# Shaping a nanobody against a cadherin-like beta sandwich

A lone lysine is the only charged residue in the site considered here, a patch of strands and loops otherwise rich in threonine, alanine and glycine. It belongs to the target, a cadherin-like beta sandwich domain-containing protein from Actinomycetes. The binder was a 120-residue nanobody.

Target sequence: MAKPLSIIPRIRGSIVPKNFKTISVTVSAGASTGTATVTAGSLVLGIYPAGNQDQFVDNVAISSTTLTVTLAANATAANQYKVTILEP

Starting nanobody: QVQLQESGGGSVQAGGSLRLSCVASGSISGIDIMDWYRQAPGKQRELVAGIYQHGHKHYGDFVKGRFTISRDNAKNTVYLQMDSLKPEDTAVYYCAAIPAREDGGPAAYWGHGTQVTVSS

The two are predicted to dock like this:
Amino acid sequence: MAKPLSIIPRIRGSIVPKNFKTISVTVSAGASTGTATVTAGSLVLGIYPAGNQDQFVDNVAISSTTLTVTLAANATAANQYKVTILEP
Amino acid sequence: QVQLQESGGGSVQAGGSLRLSCVASGSISGIDIMDWYRQAPGKQRELVAGIYQHGHKHYGDFVKGRFTISRDNAKNTVYLQMDSLKPEDTAVYYCAAIPAREDGGPAAYWGHGTQVTVSS
Repeated sequence: MAKPLSIIPRIRGSIVPKNFKTISVTVSAGASTGTATVTAGSLVLGIYPAGNQDQFVDNVAISSTTLTVTLAANATAANQYKVTILEP
Repeated sequence: QVQLQESGGGSVQAGGSLRLSCVASGSISGIDIMDWYRQAPGKQRELVAGIYQHGHKHYGDFVKGRFTISRDNAKNTVYLQMDSLKPEDTAVYYCAAIPAREDGGPAAYWGHGTQVTVSS
């Protein structure tokens, strides 16, 4: 009689859920940037228009607690966006 | 549902200073930005300055450090301090409140405007 060896897979590390969040960012008419406050260490996952988009988005960046949406030129009417972020 | 009242306009010599005030009332909890715009006769309205609900400020390119926006939350008032005024700053100055847009509301609320005249 032979007993099969059991293979126990090893799972290393732990999974800590991160917090997905969608924030609103408004760029005023005549401005080329708009900001929102975020938790430091957040990552930008995506951006989509939520109201008027009359200029291309040039950049979305986080510095410390400030998320900045930068347009390629000044907005001609207020542009509104939803930005999806992953908080630490 | 948001009412805005500007004050502080008037006439001043070039190089002088004025402080504009905008008092907001009504359903103001949904306002994302308070902006100042100006319009001179025959010109398009242009952004002067704005302050976000979260405190970040922005300025039109022509301001070049001459104007400062600030807010007194206890009074629901936004101020525009205008220093080193030039004749080209002559315009009607408007306060605007920009809601965090959801369906069903105006894109902005506007005040009546206050005249600023800068003589050389």

All structures and effects on binding below were a model's predictions, plausible perhaps, but not measured. Numbering runs sequentially along each chain, not by an antibody scheme. Every substitution was made in the binder, and each mutant was compared with the working design, the best up to that point.

## 1. D35S

D35, in CDR1, hydrogen-bonded to target S28. The predicted binding outlook for D35S was strongly negative. The mutant had no reliable pose. Serine is shorter and uncharged, and probably could not replace the carboxylate as a partner for the target's hydroxyl.

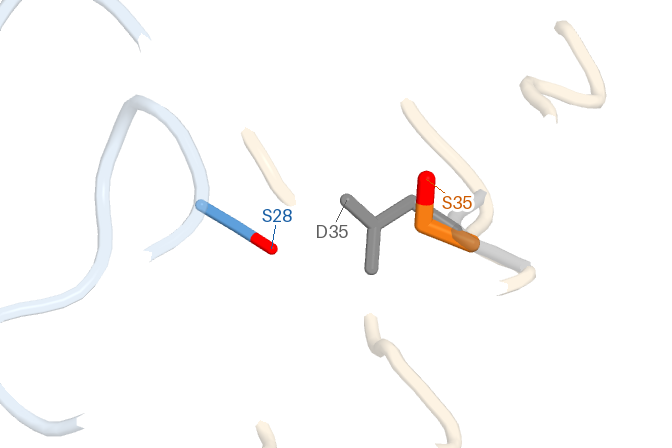
D35S overlaid on the earlier pose near target S28, with the old side chain gray, the new one orange and target residues blue. The close-ups each come from a single predicted structure, whose polar contacts are dashed; the text counts only contacts that most of the models share.

## 2. D32N+Y52Q

D32, in CDR1, hydrogen-bonded to target T26, while Y52, in CDR2, bonded to the T26 backbone and lay against target G34. Of the working design and this mutant, the better predicted binder was the working design, by far. No convincing complex emerged. Losing the tyrosine ring may have mattered, but the two substitutions could not be separated.

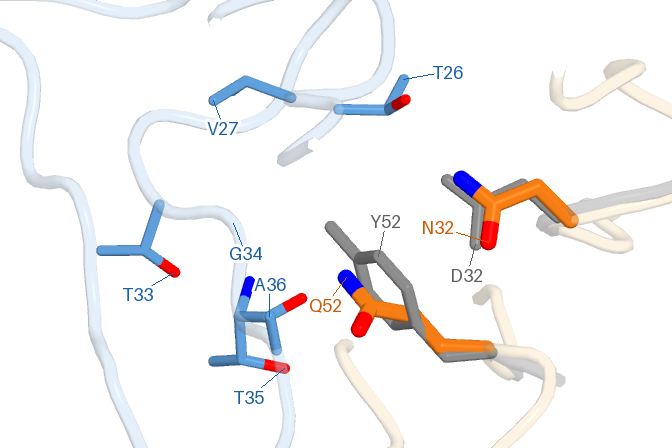
D32N+Y52Q overlaid on the earlier pose near target T26, G34 and T35.

## 3. Y52L+R101Q

Y52 spanned target T26 and G34, and R101, in CDR3, only grazed target Q80. Introduced together, Y52L+R101Q produced a large loss in predicted binding. The mutant could not be placed with confidence. Leucine's side chain cannot hydrogen-bond, making it the likelier culprit, though R101Q may have contributed.

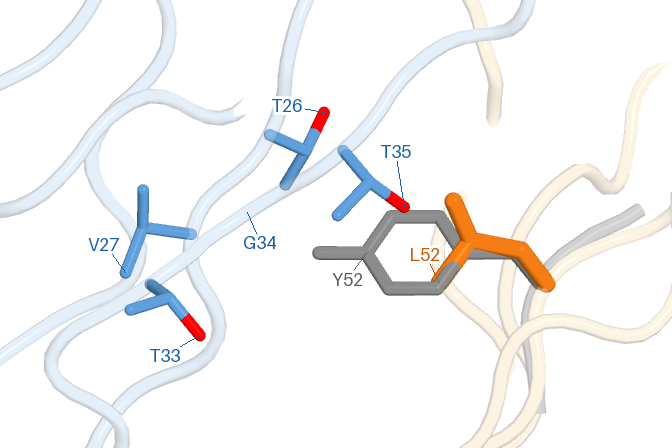
Y52L overlaid on the earlier pose near target T26 and G34.

## 4. G104D

G104, in CDR3, had no lasting contact with the target. The computed effect of G104D on binding was a large reduction. No dependable pose remained, and lost contacts could not explain why. Glycine permits backbone angles that other residues resist, so the loop may have needed that freedom.

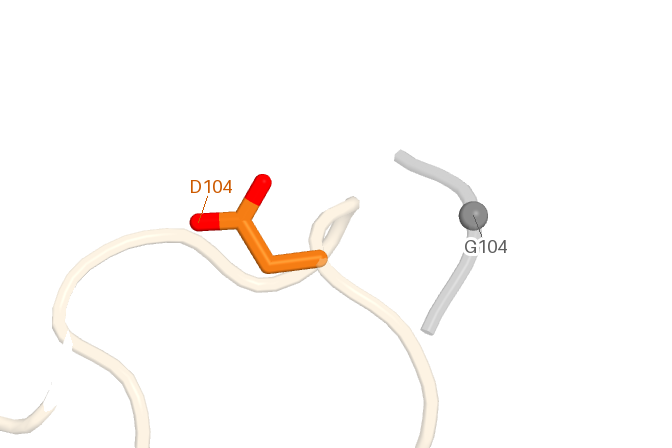
G104D overlaid on the earlier pose, with no target residue close enough to draw.

## 5. Y52R

Here Y52 alone was replaced, at its post beside the target's T26 backbone and G34. The outlook for predicted binding was sharply negative. The model found no trustworthy pose. A glycine leaves the target's backbone exposed, a surface that a flat ring probably covers better than a flexible, charged chain.

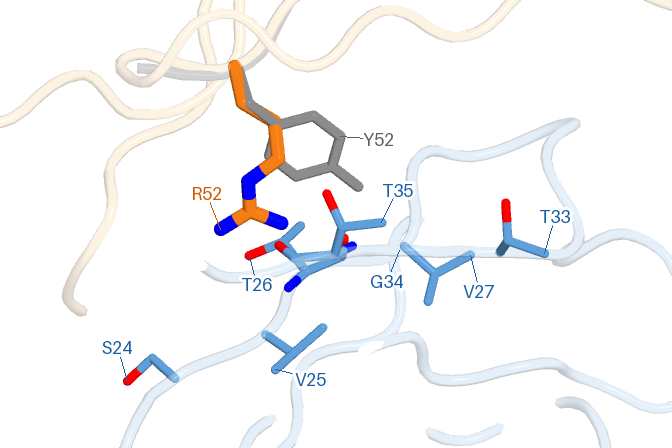
Y52R overlaid on the earlier pose near target T26, V27 and G34.

## 6. I33Y+D35M

In CDR1, I33 rested on target T26 and D35 bonded to target S28. Between mutant and working design, the prediction heavily favored the working design. The mutant's placement was uncertain. Tyrosine added bulk and methionine removed a strong hydrogen-bond acceptor, and either could have been responsible.

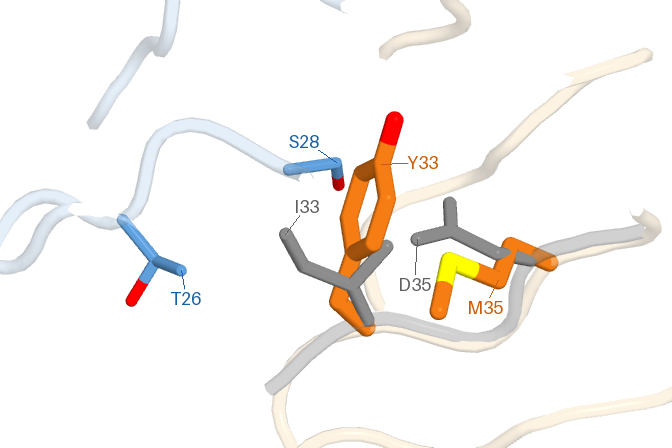
I33Y+D35M overlaid on the earlier pose near target T26 and S28.

## 7. A100P+R101Y

A100 and R101, neighbors in CDR3, each brushed target Q80. Placed in the working design, A100P+R101Y produced a gain in predicted binding. P100 still only skimmed Q80, but Y101 settled against target A50, G51 and Q80. The ring may have supplied packing while proline stiffened the loop, although neither was tested alone. Both were carried forward.

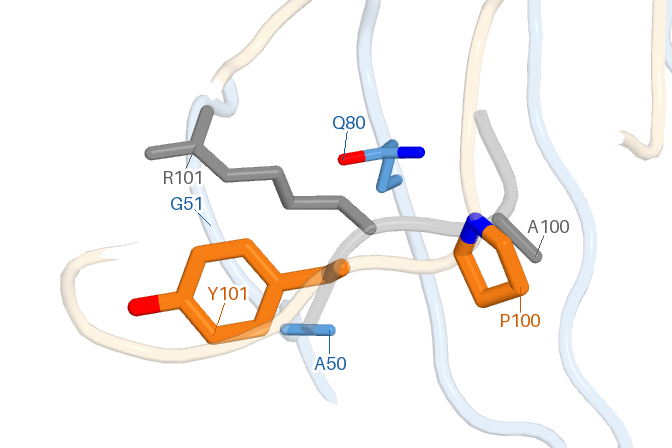
A100P+R101Y beside target A50, G51 and Q80.

## 8. A108V

A108, late in CDR3, made no steady contact with the target. Judged against the working design, the modelled effect of A108V was an improvement. Valine also stayed clear of the target, but binder I98 now packed against target S28 and A78, and binder E102 formed a salt bridge with target K82, the lone lysine. The branched side chain may have repositioned the loop from within. A108V was kept.

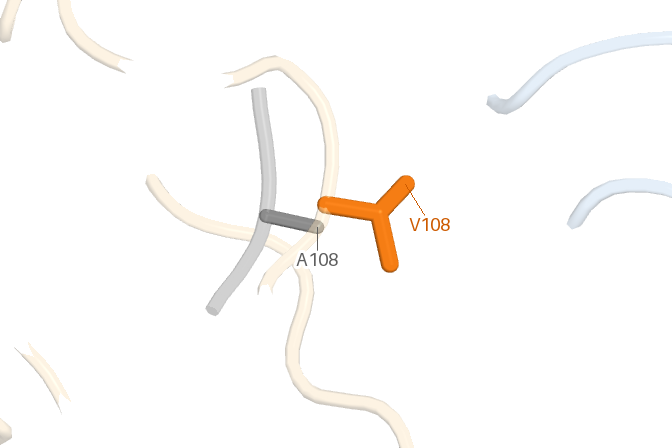
A108V, with no target residue near enough to be shown.

## 9. I33H

I33 lay against target T26. The binding forecast for I33H was strongly negative. Histidine found a hydrogen bond to target S28, but binder H54 and H56 lost contacts with target T35, and binder I98 left S28. A larger ring apparently disturbed the surrounding fit, at a cost the new bond did not repay.

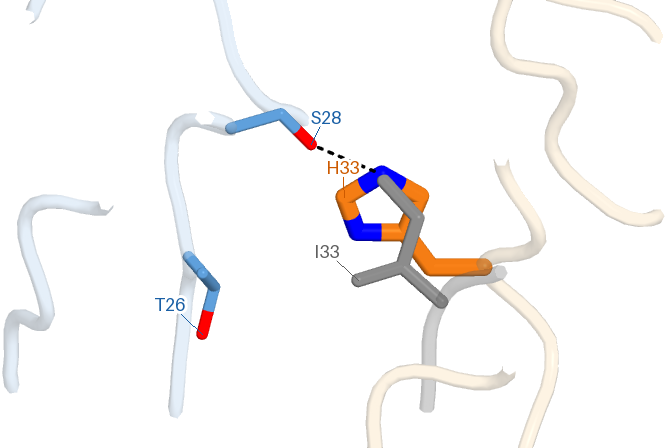
I33H beside target T26 and S28.

## 10. G105D

G105, in CDR3, had no persistent partner on the target. Of the two designs, the better predicted binder was the G105D mutant. D105 only just reached target G51 and N52. Binder Y101 gained packing on target Q80, and binder P106 on target A78, while H56 lost its bond to target T35 and I98 left target S28 and A78.

These mixed changes did not clearly explain the gain, though a shift in loop shape was plausible. G105D joined the working design.

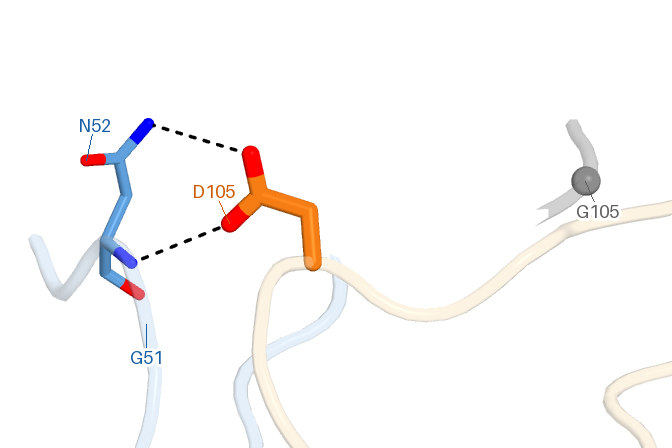
G105D near target G51 and N52, with the old binder overlaid on the new pose.

## 11. D32G+P106Y

By now D32 made only glancing contact with target T26, and P106 sat against target A78. Introducing D32G+P106Y brought a steep loss in computed binding. No pose was credible. Glycine could have loosened CDR1, or tyrosine could have reshaped and crowded CDR3.

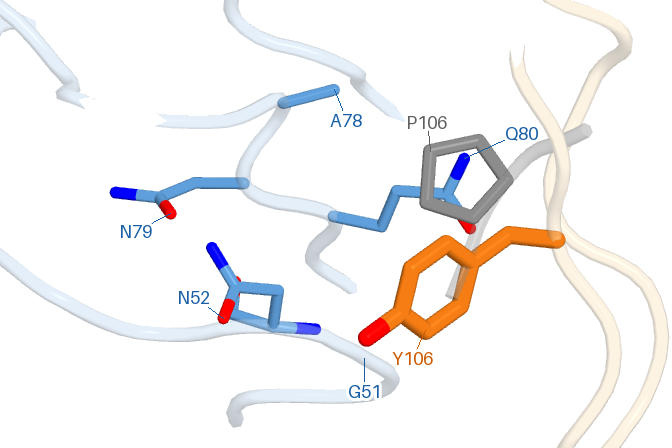
P106Y near target N52, A78, N79 and Q80.

## 12. Y101I

Y101 leaned on target Q80. The predicted effect of Y101I on binding was neutral. Isoleucine packed against the same glutamine, and binder P106 picked up contact with target T26. This position seemed to need a packing surface more than an aromatic ring. The working design retained Y101.

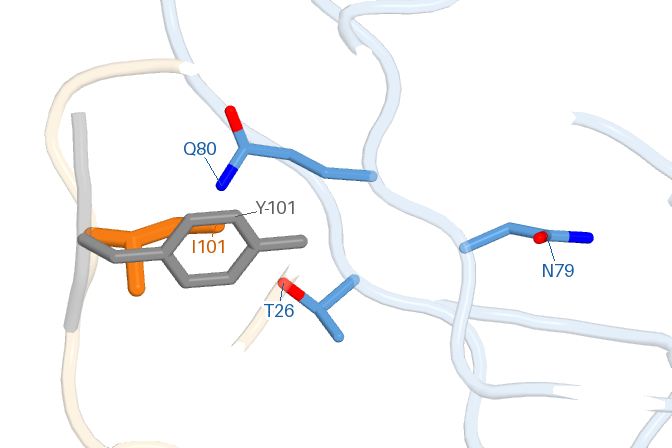
Y101I near target T26, N79 and Q80.

## 13. Y52L+G104D

Y52 still engaged target T26 and G34, and G104 now lightly touched target A50. The modelled binding outlook for the pair was very poor. The mutant lacked a reliable pose. Both substitutions had appeared in earlier heavy losses, and the revised CDR3 did not rescue them in combination.

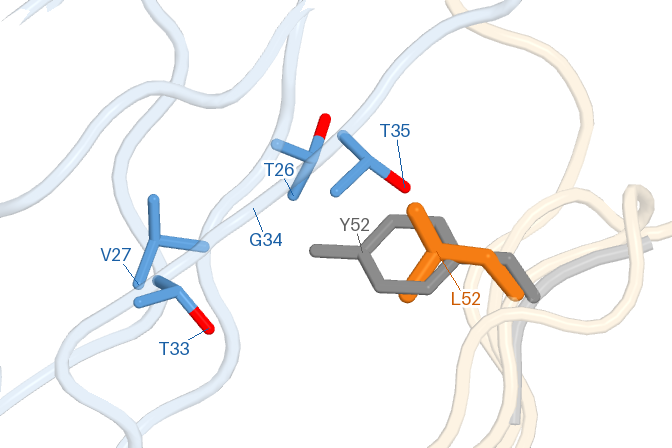
Y52L overlaid on the earlier pose near target T26, G34 and T35.

## 14. D35Y

D35 had kept its hydrogen bond to target S28. Compared with the D35Y mutant, the working design was by far the better predicted binder. No convincing pose was found. Since both serine and tyrosine fared badly, a hydroxyl seemed no substitute for aspartate's reach and charge.

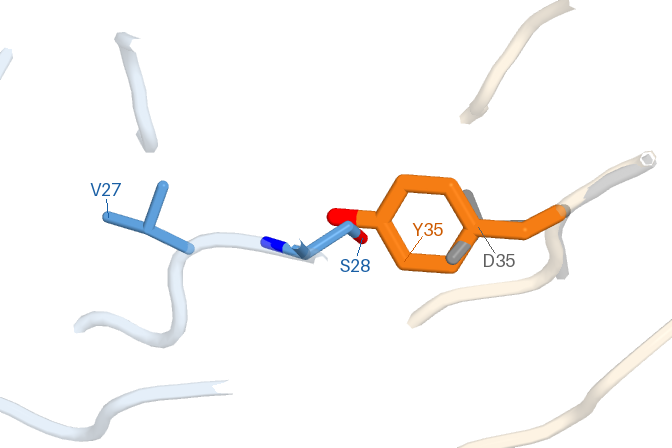
D35Y overlaid on the earlier pose near target V27 and S28.

## 15. Y52E

Y52 bonded to the target's T26 backbone and covered G34. In the working design, Y52E produced a large drop in expected binding. Glutamate turned to target T35, packing against it and bonding to both its side chain and backbone. These polar contacts apparently could not replace tyrosine's fit at T26 and G34.

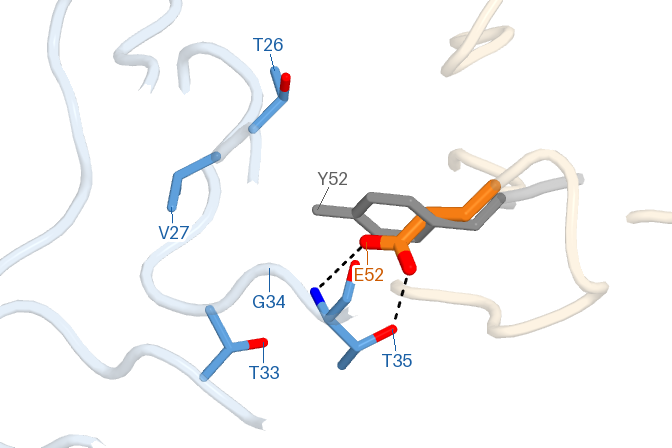
Y52E beside target T26, G34 and T35.

## 16. E102Q

E102, in CDR3, was now linked to target K82 by a backbone hydrogen bond. The effect of E102Q on predicted binding was about neutral. Q102 made only faint contact with target Q80 and K82, and binder Y101 lost its packing on Q80. A negative charge opposite the lysine therefore looked dispensable, but without a gain E102 stayed.

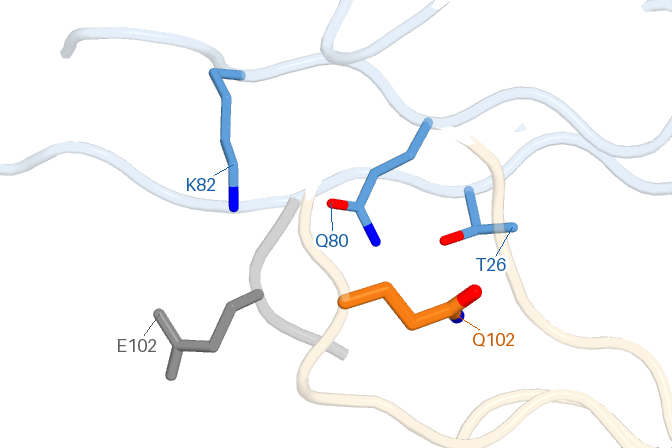
E102Q near target T26, Q80 and K82.

## 17. H54S

H54, in CDR2, hydrogen-bonded to the side chain and backbone of target T35. The predicted outlook for H54S was negative. Serine merely grazed target T37, although binder Y52 gained a bond to the T35 backbone. The short side chain probably could not reproduce histidine's bonding.

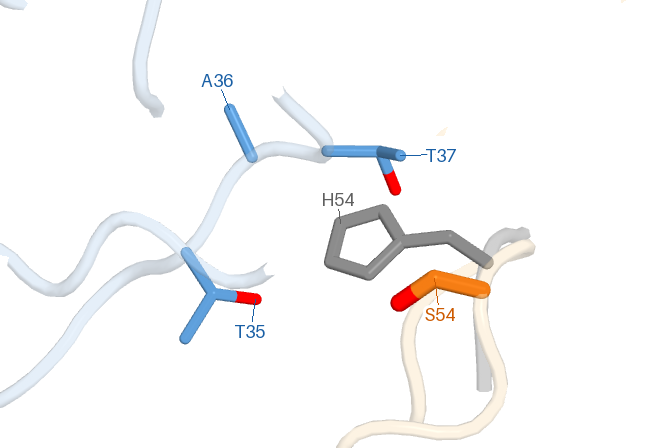
H54S beside target T35, A36 and T37.

## 18. H54L

The same histidine, bonded to target T35, was replaced by leucine. Of mutant and working design, the better computed binder was the working design. L54 packed against target T37, binder Y52 bonded to the T35 backbone, and binder H56 bonded to T37 and touched target T66. As with serine, new contacts seemed not to offset the loss of histidine's bonds to T35.

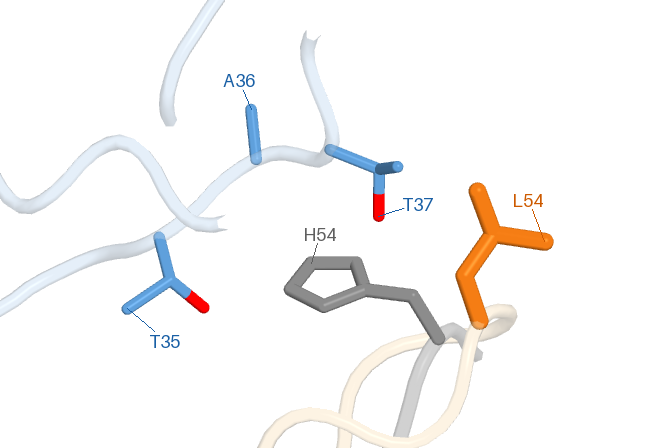
H54L beside target T35, A36 and T37.

## What the target wants

The best design carried A100P+R101Y+G105D+A108V, all in CDR3. It had a confidently modelled interface and was predicted to bind far better than the starting nanobody.

Final nanobody: QVQLQESGGGSVQAGGSLRLSCVASGSISGIDIMDWYRQAPGKQRELVAGIYQHGHKHYGDFVKGRFTISRDNAKNTVYLQMDSLKPEDTAVYYCAAIPPYEDGDPAVYWGHGTQVTVSS

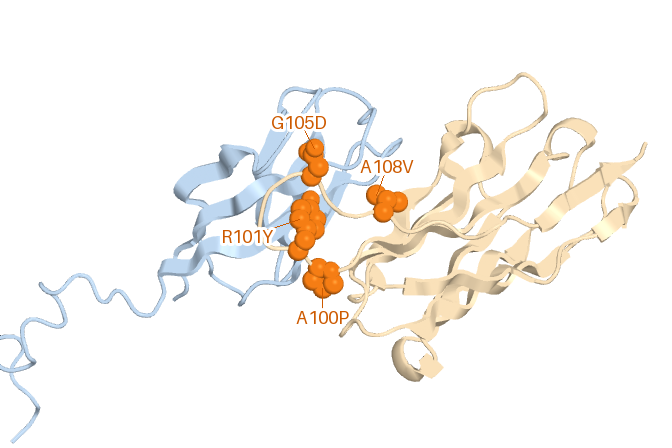
The final complex, with the target pale blue, the binder pale orange and side chains that differ from the start as orange spheres.

The predictions favored preserving the contacts along the target's T26 to T35 stretch. That meant a compact hydrophobe, I33, against target T26, and a carboxylate, D35, at target S28. It also meant the ring and hydroxyl of Y52 at target G34 and the T26 backbone, and a hydrogen-bonding ring, H54, at target T35. Binder Y37, L47 and H58 covered the target's A29 to A31 loop, though they were never varied.

CDR3 offered more room for change. The predictions favored tyrosine or isoleucine at 101 against target Q80, in a loop with proline at 100, aspartate at 105 and valine at 108. P106 rested on target A78, but was only changed as part of a pair. An acid facing target K82 appeared optional.

The predictions argued against replacing D35, Y52 or H54 with any residue tried, against a ring at 33, and against aspartate in place of G104. New hydrogen bonds were not favored when they came at the expense of the existing fit.